# Shaping a minibinder against a recombinase catalytic domain

The target was a resolvase/invertase-type recombinase catalytic domain-containing protein.

Target sequence: MGFKEDQMVTVSLYARVSSGKQAQENTIASQVAALERQISVDGYELLREYKFIDNGYSGSNLVRPNLEKLRDRVAEGKIDKIYIHSPDRLSRKYVYQMILLEEFQKAGAEAVFFKL

Starting minibinder, 93 residues: MSEELKEELEMAAKYIDKVAKVSPKEQAKKIYMLKQIMLKRVDTVEDAEFPLAVAKFMKEELKKKIDNPVLIIIVDEKIKELEKRKKELEAQQ

Structure prediction before any mutation:
Amino acid sequence: MGFKEDQMVTVSLYARVSSGKQAQENTIASQVAALERQISVDGYELLREYKFIDNGYSGSNLVRPNLEKLRDRVAEGKIDKIYIHSPDRLSRKYVYQMILLEEFQKAGAEAVFFKL
Amino acid sequence: MSEELKEELEMAAKYIDKVAKVSPKEQAKKIYMLKQIMLKRVDTVEDAEFPLAVAKFMKEELKKKIDNPVLIIIVDEKIKELEKRKKELEAQQ
């Protein structure tokens, strides 16, 4: 609480579920709820404009509208922390996960994984 | 080999070409991070096969392309971790 008032930390979340997931143990709503809870526990406020959600998108490539918006905001230096459920939500491919994480780090954004 | 695995191996080979072009310290940082993000949730024997194939392929690519033995140590630790987990799961069958 006090550190939030002394230091402005802009946080975001990214969530993704593919259209092919029929057994919904990790629905988009459950991912977002878990991340929002963790953000609140960590003492941060999440603005609606920093919720990036790609529901029904494959993780096999990087062409996803809200991932692209997230990358743009990160490149502008506007985001300090990105809450993500696990690395496979960024991409199904290990190399794409690495590329994104390196991009975020270069721009001063820390990826925070709920489950690693 | 699945098409998914073929694509991952092809991308890993290209990524290692990129890793070869940076300093040894940066090489170790990149390979260590990749080790950390590779699947920790191995709940079935089948779950271990994909990351094992990728890790073993990466080990051979690193040996061919980069003279940095620390990288081999890092990847070997991941391979051993995955093989141990696979054996534990096989014992539960």
């Amino acid at each position: 609480m006090g550190f939030k008032e002394d230091q402005m930390v802009t946080v975001s979340l990214y969530a993704r579920v593919s259209s092919g997931k029929q057994a919904q143990e990790n629905t988009i709503a459950s991912q977002v709820a878990a991340l929002e809870r963790q953000i609140s526990v960590d003492g941060y406020e999440l603005l609606r404009e920093y919720k990036f959600i790609d529901n029904g998108y494959s993780g096999s490539n990087l062409v996803r509208p809200n991932l692209e918006k997230l990358r743009d905001r990160v490149a502008e230096g506007k985001i300090d922390k990105i809450y993500i459920h696990s690395p496979d939500r960024l991409s199904r491919k290990y190399v794409y996960q690495m590329i994104l994480l390196e991009e975020f780090q270069k721009a001063g954004a820390e990826a925070v994984f709920f489950k690693l | 080999m699945s098409e998914e695995l073929k694509e991952e191996l092809e991308m890993a080979a290209k990524y290692i070409d990129k890793v070869a072009k940076v300093s040894p310290k940066e090489q170790a940082k990149k390979i260590y991070m990749l080790k950390q993000i590779m699947l920790k949730r191995v709940d079935t024997v089948e779950d271990a096969e994909f990351p094992l194939a990728v890790a073993k392929f990466m080990k051979e690519e690193l040996k061919k392309k980069i003279d940095n033995p620390v990288l081999i140590i890092i990847v070997d630790e991941k391979i051993k971790e995955l093989e141990k987990r696979k054996k534990e799961l096989e014992a539960q069958q």

The site centred on a helical stretch of the target bearing Tyr94, Val95, Tyr96, Gln97, Met98, Leu101 and Glu102. Nearby lay its Pro87 and loop residues Arg92, Lys93 and Leu116. The binder met this surface with three helices and a loop.

Each variant was made from the best binder so far, the incumbent, and compared with it. All structures and outcomes were computed, not measured.

## Helices 2 and 3 and the loop between them

The first variant put histidine in place of Lys30, which formed a salt bridge with target Glu102, and valine in place of Met38, which lay against target Tyr94. Its interface was predicted to bind far worse, and no reliable complex emerged. Either shorter side chain may have fallen short of its partner.

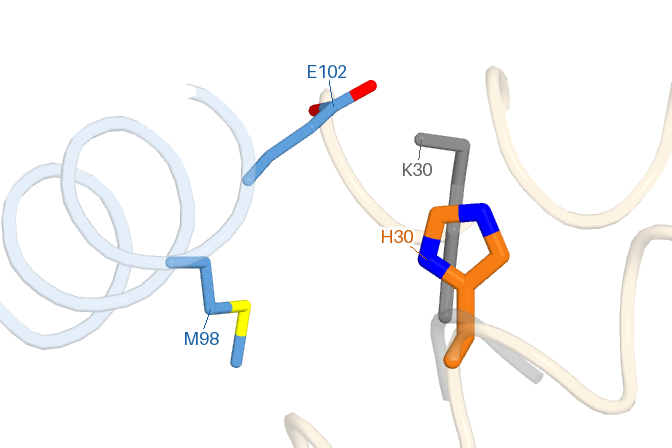
Histidine in place of Lys30 near target Met98 and Glu102, with the old side chain gray, the new one orange and target residues blue. These views use one predicted model apiece and draw its polar contacts as dashes; the text follows the consensus of the predictions, so the two can differ.

Isoleucine replaced both Gln36, which grazed target Leu116, and Pro51, which grazed target Tyr94. This yielded a binder expected to grip far less firmly than the incumbent, with no settled placement. Such light original contacts did not explain the loss.

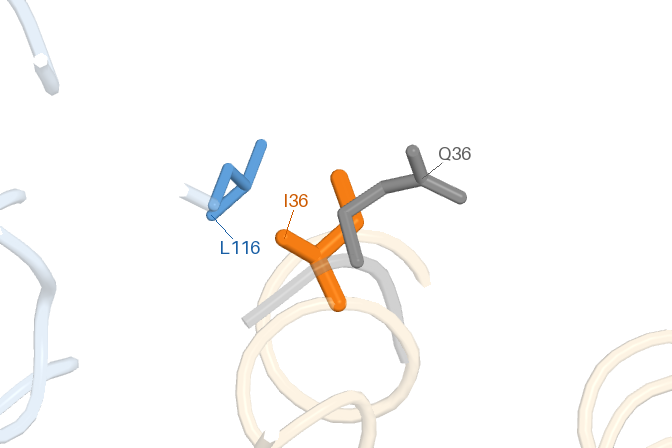
Isoleucine in place of Gln36, overlaid on the incumbent's pose near target Leu116.

Asparagine was tried in place of Arg41, whose positive charge sat near that of target Lys115. In silico, it looked like a wash. Asn41 made no lasting contact, and the repulsion it removed had probably cost little. Arg41 stayed.

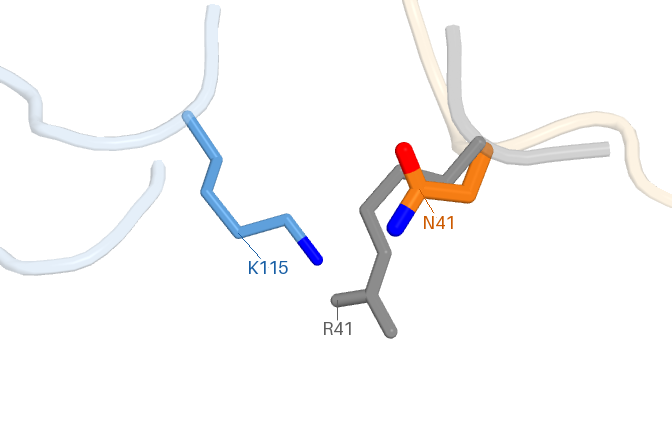
Asparagine in place of Arg41 near target Lys115.

Tyrosine went in place of Met38, the loop residue resting on target Tyr94. Recognition was predicted to deteriorate sharply, and the binder found no dependable position. Flexible methionine may have fitted where a rigid ring could not.

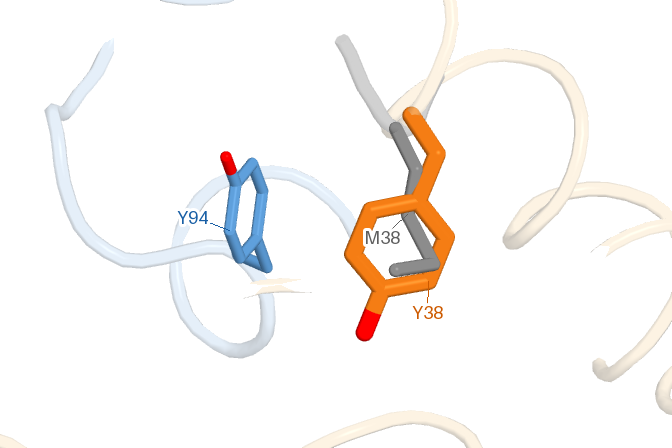
Tyrosine in place of Met38 beside target Tyr94.

## Helix 1 and the loop

Aspartate in place of Glu7 shortened a side chain that formed a salt bridge with target Lys93. The modelled interface bound about as well as before. Asp7 kept the bridge, suggesting that this pairing tolerated a shorter reach, but the substitution was not carried forward.

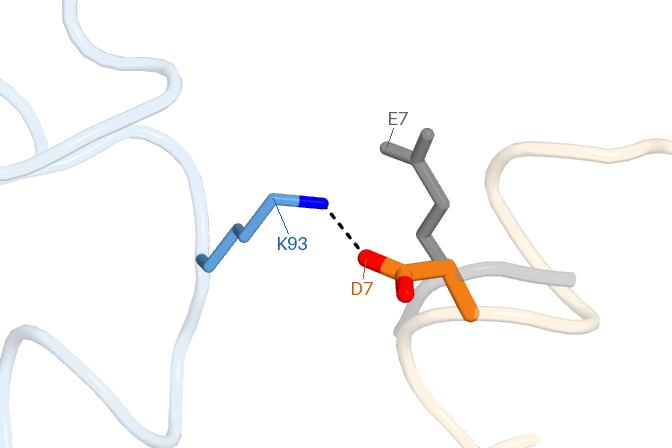
Aspartate in place of Glu7 beside target Lys93.

Lysine replaced Tyr15, which covered target Val95 and Met98 and hydrogen-bonded to Glu102, while valine replaced Lys40, which leaned on target Leu116. The predicted grip was far weaker, and the pose uncertain. Lysine could in principle pair with glutamate but was probably a poor substitute for the ring's packing, although Val40 may also have contributed.

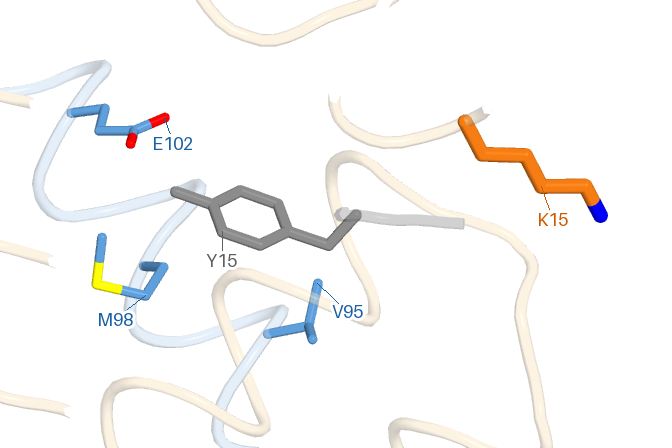
Lysine in place of Tyr15, overlaid on the incumbent's pose near target Val95, Met98 and Glu102.

Methionine went in place of Glu8, and lysine in place of Met11. Glu8 had touched target Lys93 and Tyr94, hydrogen-bonding to the latter's backbone, while Met11 had met target Lys93, Val95 and Tyr96. Computationally, the pair looked like a severe downgrade, with no convincing complex. Loss of the hydrogen bond and a new positive charge near target Lys93 were both plausible causes.

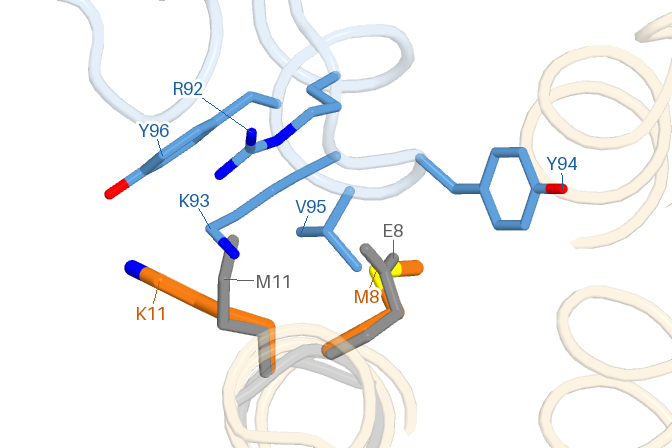
Methionine in place of Glu8 and lysine in place of Met11, overlaid on the incumbent's pose along target Arg92 to Tyr96.

## Around target Tyr94, Val95 and Met98

In helix 3, isoleucine replaced Phe50, which pressed against target Tyr94, and valine replaced Pro51, which only brushed it. Recognition was expected to deteriorate greatly, and the binder could not be placed reliably. The pair may have removed useful aromatic packing or changed the shape of the helix.

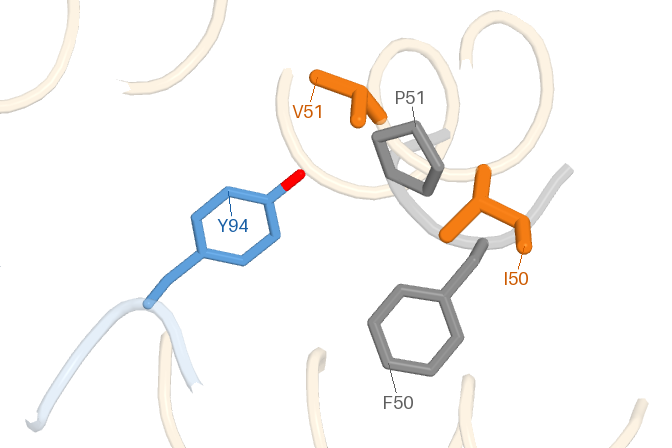
Isoleucine in place of Phe50 and valine in place of Pro51 near target Tyr94.

Another variant put aspartate in place of Lys30, the partner of target Glu102, and glutamate in place of Ile37, which nestled among target Pro87, Gln97 and Met98. Its interface was predicted to bind far worse and had no clear arrangement. One acid would presumably have faced a like charge, and the other a largely nonpolar patch.

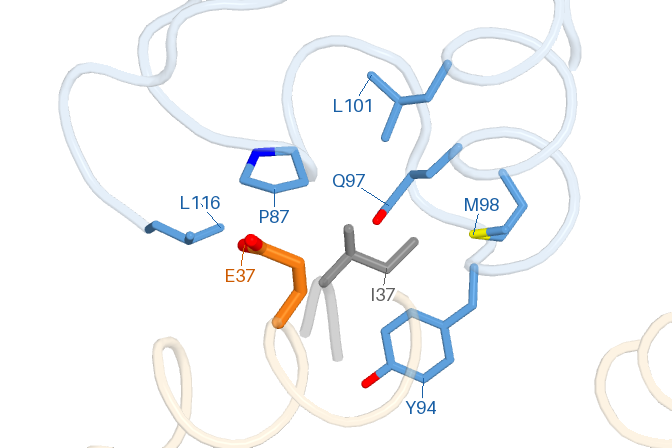
Glutamate in place of Ile37, overlaid on the incumbent's pose near target Pro87, Tyr94, Gln97 and Met98.

Methionine in place of Ile37 altered the same patch with a single substitution. It yielded a binder computed to grip far less firmly, without a trustworthy pose. Because both residues are nonpolar, isoleucine's compact, branched shape probably mattered.

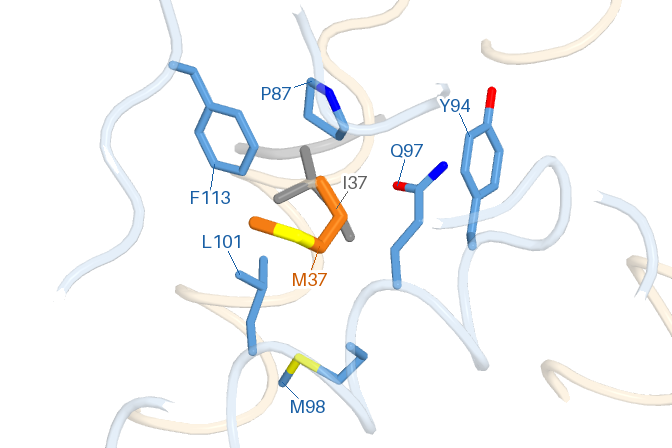
Methionine in place of Ile37 among target Pro87, Tyr94, Gln97 and Met98.

Leucine was tried in place of Ala12, a helix 1 residue that scarcely reached target Val95. In silico, it looked like a large upgrade. Leu12 packed against that valine, apparently filling space that alanine's methyl group had left open. This variant became the incumbent.

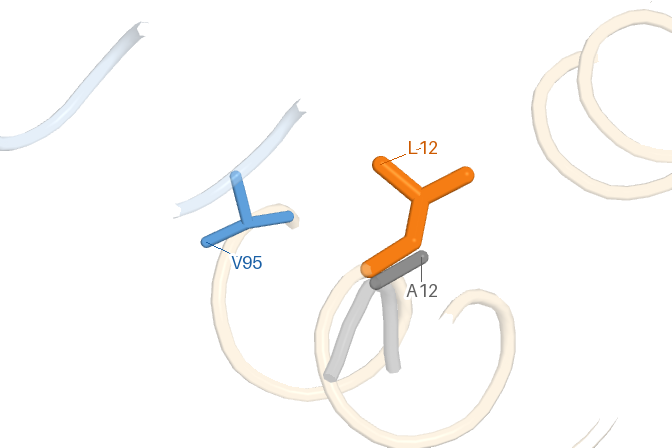
Leucine in place of Ala12 beside target Val95.

## The partners of target Glu102

Isoleucine replaced Tyr15, and glutamate replaced Lys30. The tyrosine had lain against target Val95, Met98 and Glu102, and both residues had made polar bonds to that glutamate. Predicted recognition deteriorated sharply, leaving no credible pose. Target Glu102 had probably lost both partners and gained a repelling neighbour.

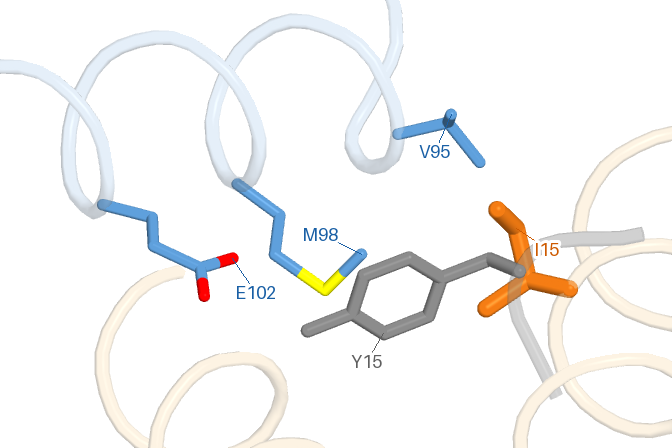
Isoleucine in place of Tyr15 near target Val95, Met98 and Glu102.

Aspartate then went in place of the same Tyr15, with tyrosine in place of Lys40, which now just grazed target Asp88. The modelled interface bound far worse, and its geometry was unresolved. A short acid would likely have sacrificed packing and repelled target Glu102, though the two substitutions were not separated.

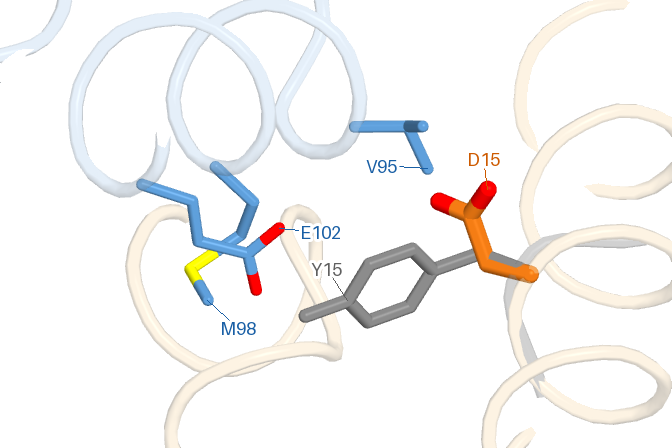
Aspartate in place of Tyr15, overlaid on the incumbent's pose near target Val95, Met98 and Glu102.

## The target helix and its flanking loops

Tyrosine replaced Glu8, which touched target Lys93 and Tyr94 and now hydrogen-bonded to the backbone of both Tyr94 and Val95. Valine also replaced Ile37, which met target Pro87, Tyr94, Gln97 and Met98. The resulting binder was expected to grip far less firmly and had no well-defined position. Lost backbone bonds, a cavity left by the smaller valine, or both could have been responsible.

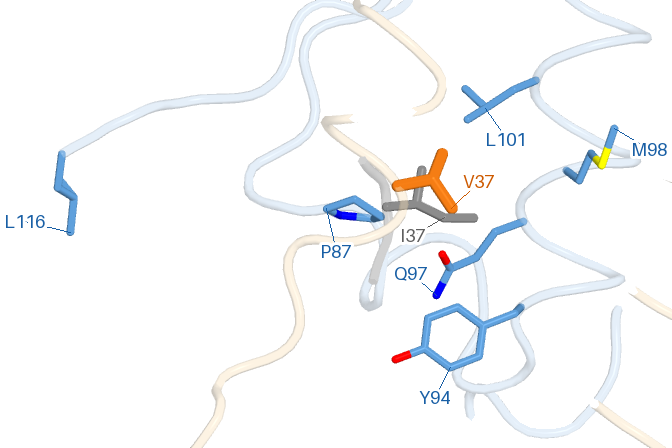
Valine in place of Ile37 among target Pro87, Tyr94, Gln97 and Met98.

Arginine in place of Glu4 reversed a charge that had paired with target Arg92. Computationally, it looked like a downgrade. Arg4 sat close to the target's arginine, so attraction had probably given way to repulsion.

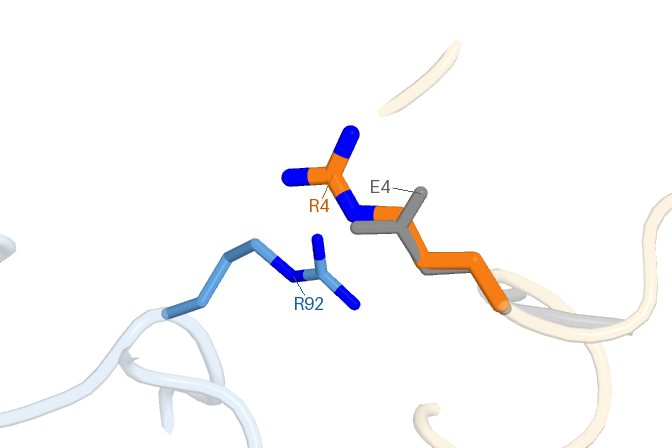
Arginine in place of Glu4 near target Arg92.

Methionine went in place of Leu12, which rested on target Val95, and aspartate in place of Arg41, still near target Lys115. Recognition was predicted to improve. Met12 kept the valine contact, while Asp41 found no steady partner. A more adaptable fit or a more favorable charge may have helped, although merely removing Arg41's charge had earlier made little difference. Neither substitution could be credited alone, and both passed into the new incumbent.

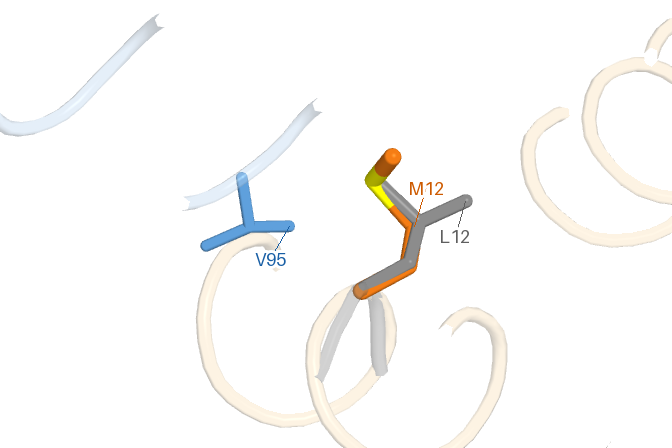
Methionine in place of Leu12 beside target Val95.

Methionine replaced Glu8, which bonded to the backbone of target Tyr94 and Val95, and phenylalanine replaced Tyr15, which bonded to target Glu102. This interface was predicted to bind far worse, with no reliable structure. Both substitutions roughly preserved size while removing polar groups, suggesting that hydrogen bonding mattered at one or both positions.

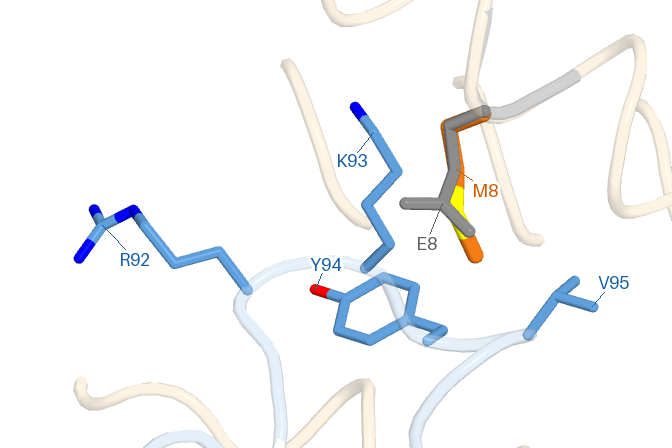
Methionine in place of Glu8, overlaid on the incumbent's pose along target Arg92 to Val95.

Tyrosine went in place of Met12, against target Val95, and tryptophan in place of Met33, against target Met98. The computed grip was far weaker than the incumbent's, and the docking was uncertain. Either large ring may have crowded the target helix.

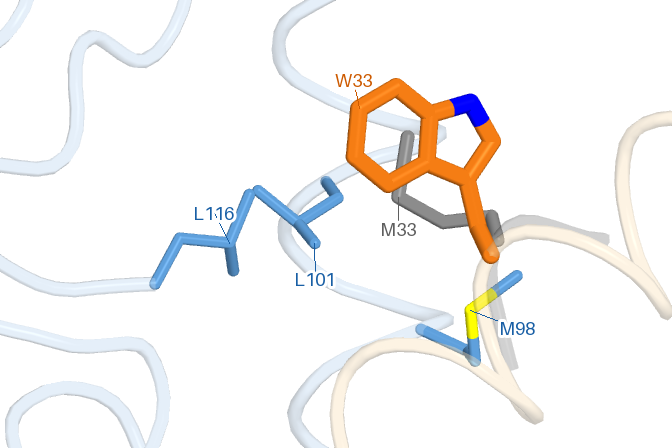
Tryptophan in place of Met33, overlaid on the incumbent's pose near target Met98, Leu101 and Leu116.

Phenylalanine was tried in place of Lys40, which by then had no persistent target contact. In silico, it looked like a downgrade. Yet Phe40 lay against target Ser86, Pro87, Phe113, Lys115 and Leu116, and binder Pro51 gained packing with target Tyr94. These added contacts did not explain the decline.

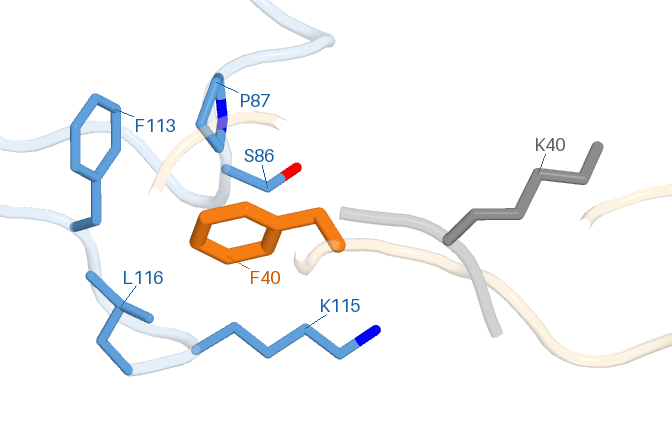
Phenylalanine in place of Lys40 among target Ser86, Pro87, Phe113, Lys115 and Leu116.

## The interface as a whole

The best design carried methionine in place of Ala12 and aspartate in place of Arg41. Its interface was modelled with confidence, and it was predicted to bind far better than the starting design.

Final sequence: MSEELKEELEMMAKYIDKVAKVSPKEQAKKIYMLKQIMLKDVDTVEDAEFPLAVAKFMKEELKKKIDNPVLIIIVDEKIKELEKRKKELEAQQ

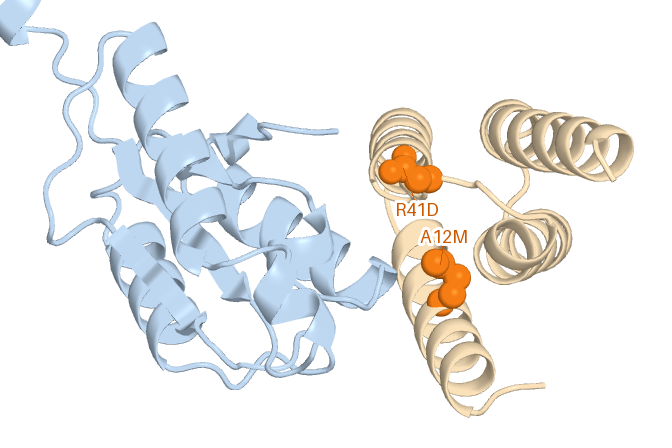
The final complex, with the target pale blue, the binder pale orange, and binder Met12 and Asp41 as orange spheres.

The predictions favored a closely fitted nonpolar surface around the target helix. Binder Met11 and a medium-sized nonpolar residue at position 12, leucine or methionine, covered target Val95. Binder Met33 and Leu34 met target Met98, while binder Met38, Phe50 and Val54 surrounded target Tyr94. Binder Ile37 spanned both of those groups.

Around this core, the favored designs kept binder Glu8 for the target backbone, Tyr15 and Lys30 for target Glu102, and an acid at position 7 for target Lys93. The evidence for positions 8, 11, 15, 30, 33 and 50 came from paired substitutions, and positions 34 and 54 were never varied.

The predictions disfavored methionine at 37, tyrosine at 38, phenylalanine at 40 and arginine at 4, along with combinations that stripped polar partners or put charges or larger rings into the core. Their clearest preference was for preserving the existing contacts while extending a small side chain to meet target Val95.